A lone phenylalanine, set in a strand between two glutamates, is the only aromatic residue at the site studied here on nucleoid-associated protein DC049_02235 from Spirochaetota.

Target sequence: MFPDMHKLAKLAMDLQQNISRTEKEMAAMEFEASAGGDMVKVKINGQHRLVAVKISDELFAGQDREMLEDLLIAAFNQAQELAEKAKNDIIKKTAGSIDPSVIGKFT

Starting minibinder, 76 residues: SEEEEVEEEGERRLVIRRERSVDENGNAVLRFRIELTLPGKYFFVRGTLRAPSQEEVESRLDSIIDLVLEPADASQ

Computed backbone of the complex, before any changes:
């Protein structure tokens, strides 16, 4: 523990500012991925919510329900992985001014 | 100002679009789109970055581009 209360208060303010910055940056982003080439495309926002789904005319006309379901899951999971990687990178880039052990539950 | 960069390497295709502007407070604004096409895969990120300087928004975009790419070195 440091005896300097001024440094501790500054560290707490820097941490709060970096958390807020991370949330703001993610809110300004969208992530899209596809599966089966272009058969299914999924778009999510920076809050990890599904925004749009596009299913190709070819896949829809093929009437293969199981393939559609599998490709949708794959595209959605890929989009979420990209969003998680983006969030972790933003946290890592801003952690250079703050000890990562105090960033909290941002995972 | 608007620019588009296209990089192709084997079956990988990367397209980056940047639209630079300045807001009412003099902050740099960078609207971007990153599109990565691979065999059987497609990734896309779009967003808007705001910072006091152009250097800062460009540095932030470079970091985002790096995470979209699948480097042989998985040191992230």
């Amino acid at each position: 523990m440091f005896p300097d209360m001024h440094k501790l208060a500054k560290l707490a303010m820097d941490l709060q500012q970096n958390i807020s910055r991370t949330e703001k940056e993610m809110a300004a982003m969208e992530f899209e991925a596809s599966a089966g080439g272009d058969m299914v495309k999924v778009k999510i926002n920076g809050q990890h919510r599904l925004v749009a789904v596009k299913i190709s005319d070819e896949l829809f006309a093929g009437q293969d329900r199981e393939m559609l379901e599998d490709l949708l899951i794959a595209a959605f999971n890929q989009a979420q992985e990209l969003a998680e990687k983006a969030k972790n990178d933003i946290i890592k880039k801003t952690a250079g001014s703050i000890d990562p052990s105090v960033i909290g539950k941002f995972t | 100002s608007e620019e588009e960069e296209v990089e192709e390497e084997g079956e990988r295709r990367l397209v980056i679009r940047r639209e630079r502007s300045v807001d009412e407070n003099g902050n740099a604004v960078l609207r971007f789109r990153i599109e990565l096409t691979l065999p059987g895969k497609y990734f896309f990120v779009r967003g808007t970055l705001r910072a006091p300087s152009q250097e800062e928004v460009e540095s932030r975009l470079d970091s985002i581009i790096d995470l979209v790419l699948e480097p042989a070195d998985a040191s992230q």

The structures and outcomes that follow all come from a computational model and, however plausible, remain untested by experiment.

At the start, the binder's fourth strand pairs with the target strand around that phenylalanine, Phe31, while the binder's helix lies against helical parts of the target. Each candidate mutates the binder and is compared with the current lead, the best design so far.

Binder Phe44, in the fourth strand, rests against target Glu32 and shares a backbone hydrogen bond with it. What does Phe44Ser do?

Prediction: The candidate ranks higher and becomes the current lead. Serine keeps the backbone bond but gives up the packing, which suggests that the aromatic ring costs more than it contributes.

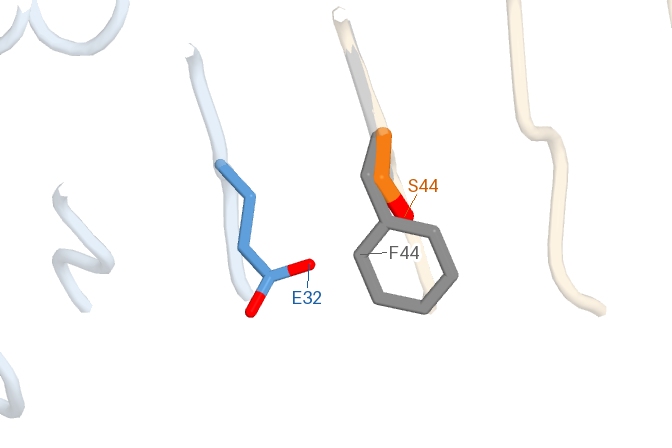
Phe44Ser beside target Glu32, with the old side chain gray, the new one orange and the target residue blue. The close-ups each come from a single predicted structure, whose polar contacts are dashed; only those that persist from model to model count as bonds in the text.

In the binder's helix, Leu67 lies against target Ala86 and Asp89. How does Leu67Asp fare?

Prediction: Predicted affinity falls sharply, and leucine stays. The model cannot place the binder reliably, plausibly because the new carboxylate would be partly buried next to the target's negative Asp89.

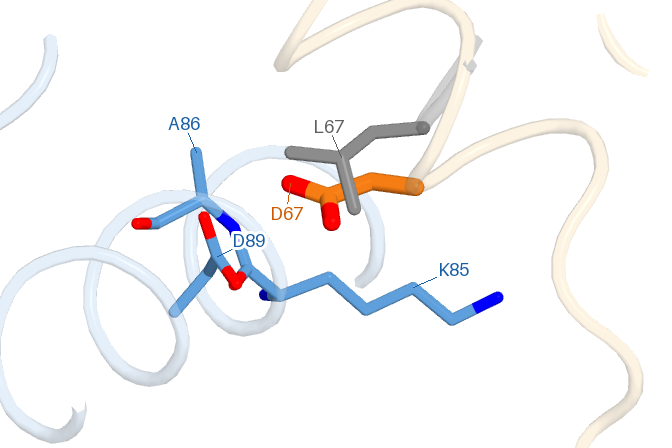
Leu67Asp with target Lys85, Ala86 and Asp89.

Binder Glu8, in the first strand, has no lasting target contact, and Ser44 has only its backbone bond to target Glu32. What follows from Glu8Val+Ser44Leu?

Prediction: Predicted affinity rises, and both mutations are carried forward. Val8 makes no lasting contact either, while Leu44 keeps the bond and packs against target Glu32. Packing without a ring may help, but the two mutations' effects cannot be separated.

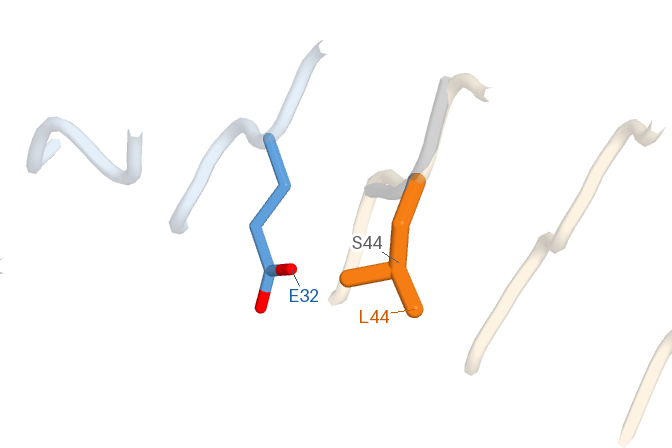
Ser44Leu beside target Glu32.

Binder Leu49, in the fourth strand, grazes target Glu25 and Met29. Binder Leu67 now sits against target Lys85, Ala86 and Asp89, with a backbone hydrogen bond to Lys85. What about Leu49Arg+Leu67Gly?

Prediction: By the model, this candidate is far less likely to bind, and it is dropped. No dependable complex emerges. Glycine may loosen the helix, or arginine may be ill suited to the target's nonpolar Met29.

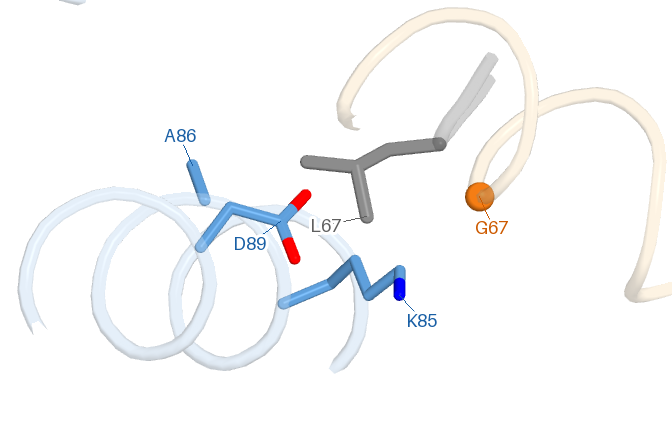
Leu67Gly with target Lys85, Ala86 and Asp89.

Gly47, in the binder's fourth strand, only brushes target Ala28 and Met29, and binder Leu67 has the contacts just described. Where does Gly47Ser+Leu67Phe rank?

Prediction: It ranks far lower, leaving the current lead unchanged. Either larger side chain could crowd the interface, but the binder's placement is too uncertain to tell.

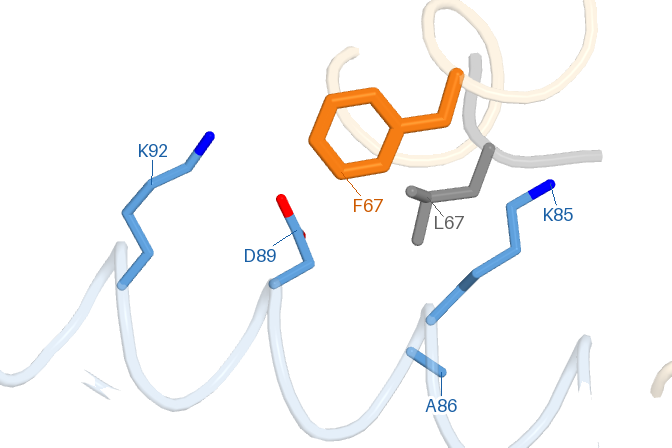
Leu67Phe, with the variant overlaid on the earlier design's pose, near target Lys85, Ala86, Asp89 and Lys92.

Binder Tyr42, also in the fourth strand, hydrogen bonds through its backbone to target Ser34 and leans on target Lys41. Binder Leu49 skims target Glu25 and Met29. What does Tyr42Leu+Leu49Ile do?

Prediction: Predicted affinity decreases greatly, and neither mutation is kept. The model finds no convincing arrangement. Losing tyrosine's flat ring against the lysine may matter, though the change at position 49 could also be responsible.

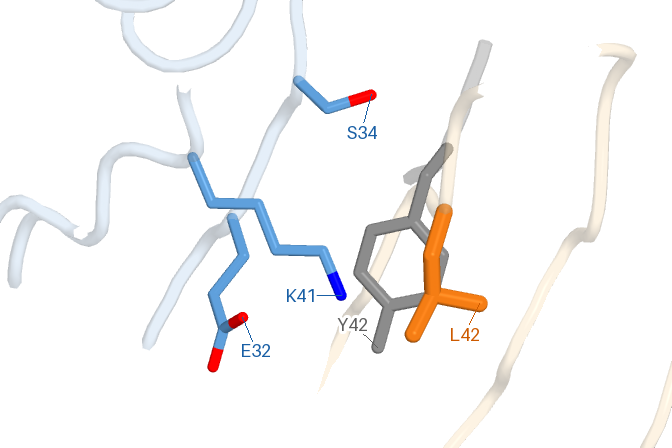
Tyr42Leu, with the variant overlaid on the earlier design's pose, near target Glu32, Ser34 and Lys41.

Ser63, in the binder's helix, hydrogen bonds to target Asp89 and touches target Lys93, while binder Tyr42 meets target Ser34 and Lys41. How does Tyr42Val+Ser63His compare?

Prediction: It ranks much lower and is set aside, with no trustworthy structure to inspect. Valine has less reach than tyrosine, and histidine may not fit where serine bonds, so either could be at fault.

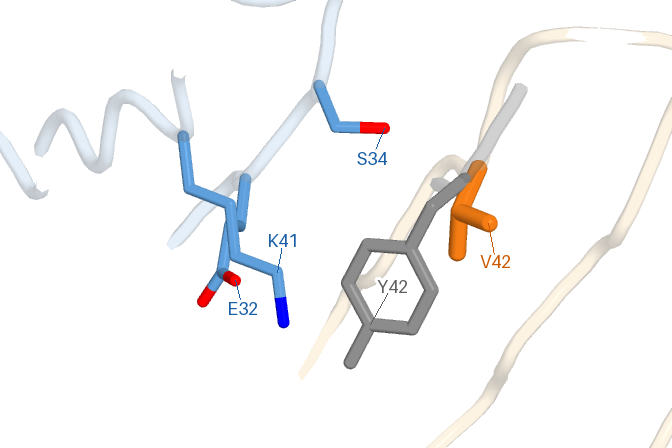
Tyr42Val with target Glu32, Ser34 and Lys41.

Binder Leu44 lies against target Glu32 and pairs with its backbone. What is the effect of Leu44Tyr?

Prediction: The model makes this candidate much less likely to bind, so leucine remains. No reliable contacts can be read, but together with the earlier gain on removing phenylalanine, the result suggests that aromatic bulk fits poorly here.

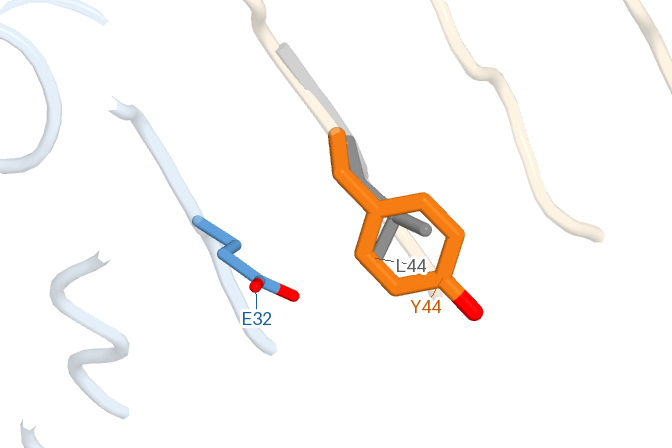
Leu44Tyr beside target Glu32.

Pro71, in the binder's helix, makes no consistent contact with the target. What happens with Pro71Gln?

Prediction: Predicted affinity increases, and this becomes the current lead. Gln71 hydrogen bonds to target Gln78 and to the backbone of target Gln78 and Leu82, and packs against target Glu81 and Leu82. Target Lys85 loses its hydrogen bond with binder Leu67 and its salt bridge with binder Glu70. The new contacts seem to outweigh those losses, and removing proline may also steady the helix.

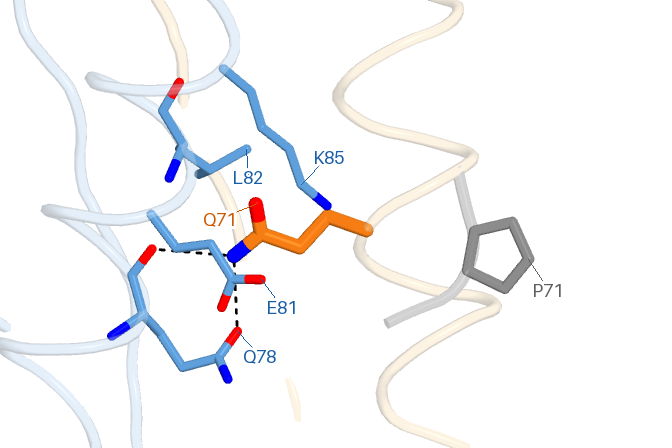
Pro71Gln, with the old binder overlaid on the new pose, near target Gln78, Glu81, Leu82 and Lys85.

Binder Leu67 now rests on target Lys85 and Asp89. How does Leu67Lys perform?

Prediction: Predicted affinity falls steeply, and the mutation is discarded. Lysine touches the same residues but forms no salt bridge with Asp89. Binder Tyr42 loses a hydrogen bond to target Ser34, binder Phe43 its contact with target Ala33, and binder Gln71 its bond to the backbone of target Gln78. A long, charged side chain here may shift the whole interface.

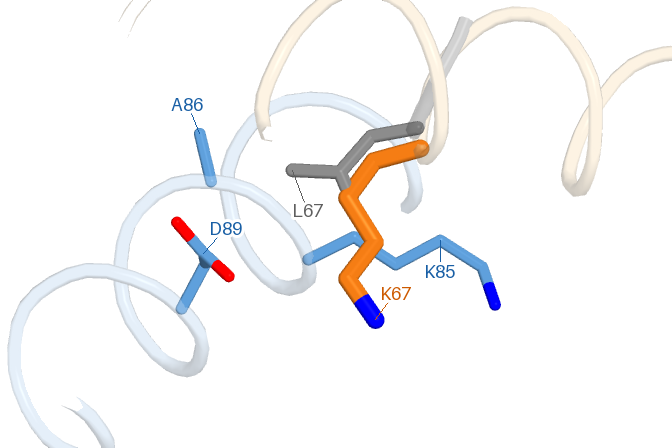
Leu67Lys with target Lys85, Ala86 and Asp89.

With binder Leu67 still against target Lys85 and Asp89, what does Leu67Gln bring?

Prediction: It ranks lower and is not adopted. Glutamine keeps both contacts and adds a hydrogen bond to target Asp89, and binder Arg46 gains a salt bridge with target Glu30, but binder Phe43 again leaves target Ala33. The added bonds may not repay the cost of shielding a polar group from water.

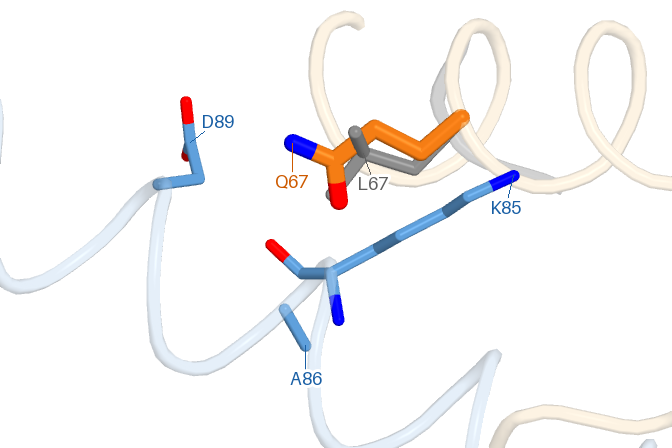
Leu67Gln with target Lys85, Ala86 and Asp89.

Binder Tyr42 bonds to target Ser34 and touches target Lys41, and binder Leu67 meets target Lys85 and Asp89. What comes of Tyr42Trp+Leu67Tyr?

Prediction: Binding is far less likely, by the model, and the current lead stands. The complex is poorly defined. Either enlarged side chain could hold the surfaces apart.

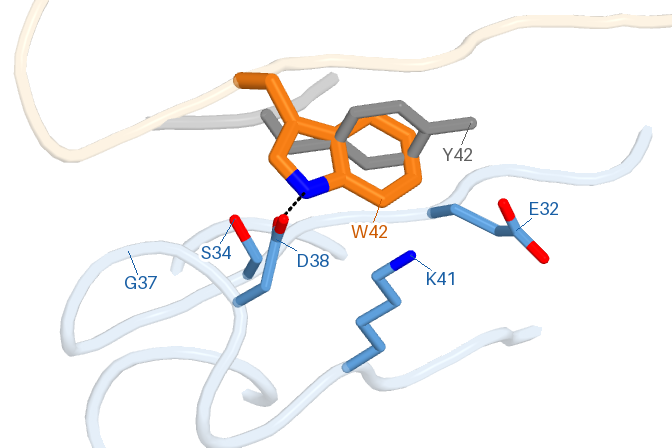
Tyr42Trp with target Glu32, Ser34, Gly37, Asp38 and Lys41.

Binder Gln71 engages target Gln78, Glu81 and Leu82, one helical turn from where binder Leu67 touches target Lys85 and Asp89. How does Leu67Glu+Gln71Arg fare?

Prediction: Predicted affinity decreases markedly, and both mutations are left behind. The model settles on no clear binding mode. Glutamate may be repelled by target Asp89, and arginine may disrupt the bonds that glutamine makes.

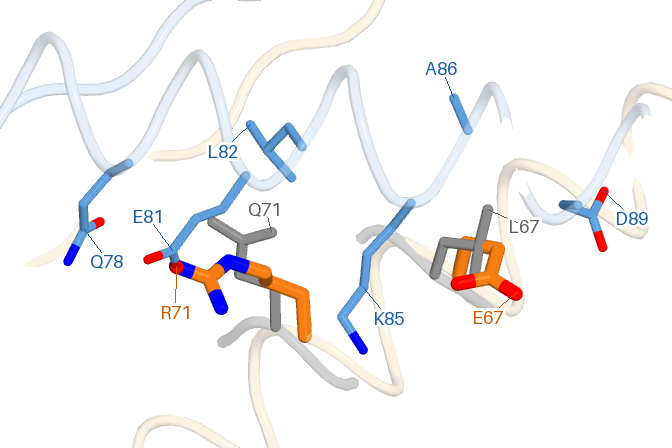
Leu67Glu+Gln71Arg with target Gln78, Glu81, Leu82, Lys85, Ala86 and Asp89.

Binder Leu67 remains in contact with target Lys85 and Asp89. What does Leu67Ala do?

Prediction: The candidate is more likely to bind, by the model, and becomes the current lead. Ala67 fits against target Lys85 and Ala86. Binder Phe32, Arg60 and Ser63 gain packing with target Met29, Glu25 and Asp89, respectively. Hydrogen bonds are lost between binder Thr48 and target Ala28, binder Ser63 and target Asp89, and binder Gln71 and the backbone of target Gln78. A small, nonpolar, helix-favoring residue probably lets the helix settle more snugly.

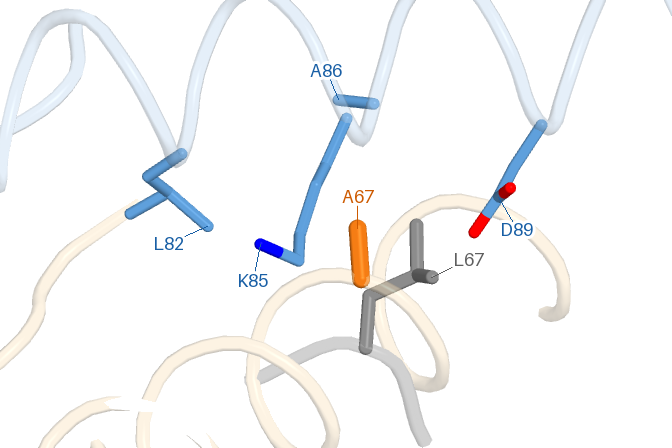
Leu67Ala with target Leu82, Lys85, Ala86 and Asp89.

Binder Leu49 makes only glancing contact with target Glu25 and Met29. Where does Leu49Phe rank?

Prediction: It ranks about the same, so leucine is retained. The ring packs against target Glu25, Met29 and Ile90, but binder Phe32 loses contact with target Met29 and binder Ser63 with target Ile90. One set of contacts appears to replace another.

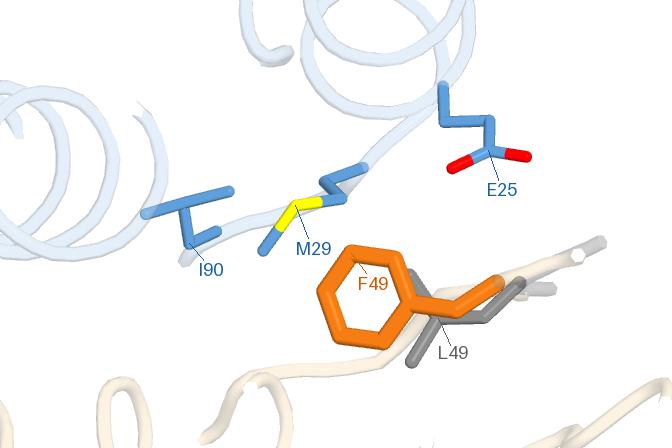
Leu49Phe with target Glu25, Met29 and Ile90.

Thr48, in the binder's fourth strand, now just reaches target Ala28. What is the effect of Thr48Val?

Prediction: Predicted affinity is essentially unchanged, and threonine stays. Valine is similar in shape and only brushes target Glu25 and Ala28, so the hydroxyl probably matters little.

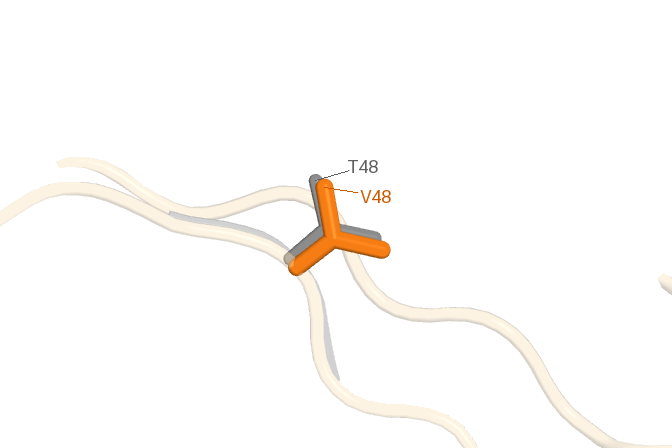
Thr48Val, with no target residue near enough to be drawn.

The best design overall is the candidate that introduces Ala67. Relative to the start, it carries Glu8Val+Phe44Leu+Leu67Ala+Pro71Gln and ranks far higher, with a confidently predicted interface.

Final sequence: SEEEEVEVEGERRLVIRRERSVDENGNAVLRFRIELTLPGKYFLVRGTLRAPSQEEVESRLDSIIDAVLEQADASQ

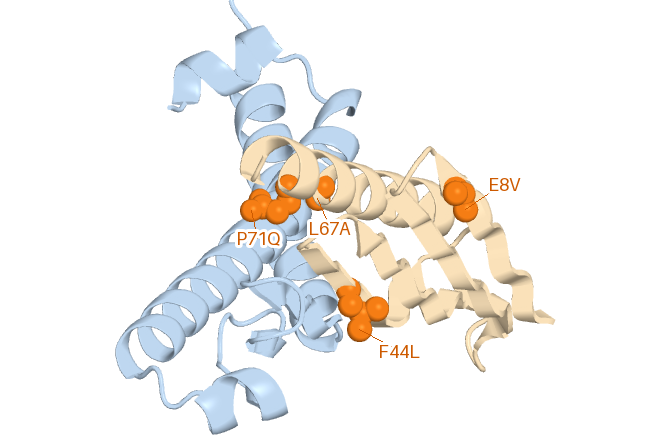
The final complex, with the target pale blue, the binder pale orange and side chains that differ from the start as orange spheres.

The predictions favor a binder that offers this target a paired strand and a close-fitting helix. Binder Gly40, Tyr42, Leu44 and Arg46 form backbone hydrogen bonds with target Gly37, Ser34, Glu32 and Glu30, respectively. Nonpolar side chains at binder positions 32, 43, 45, 64 and 68 cover target Met29, Phe31, Ala33, Leu82 and Ile90, and binder Arg60 forms a salt bridge with target Glu25, although no candidate tests these side chains.

On the binder's strand, the model prefers a nonaromatic residue such as leucine or serine at position 44. Tyr42, like Ser63 in the helix, is prudent to keep, though the evidence comes only from paired mutations. On the helix, the predictions favor glutamine at 71, hydrogen bonding to target Gln78, Glu81 and Lys85, and a small nonpolar alanine at 67. They argue against charged or long polar residues at 67 and, less certainly because other mutations accompany them, against glycine or an aromatic ring there.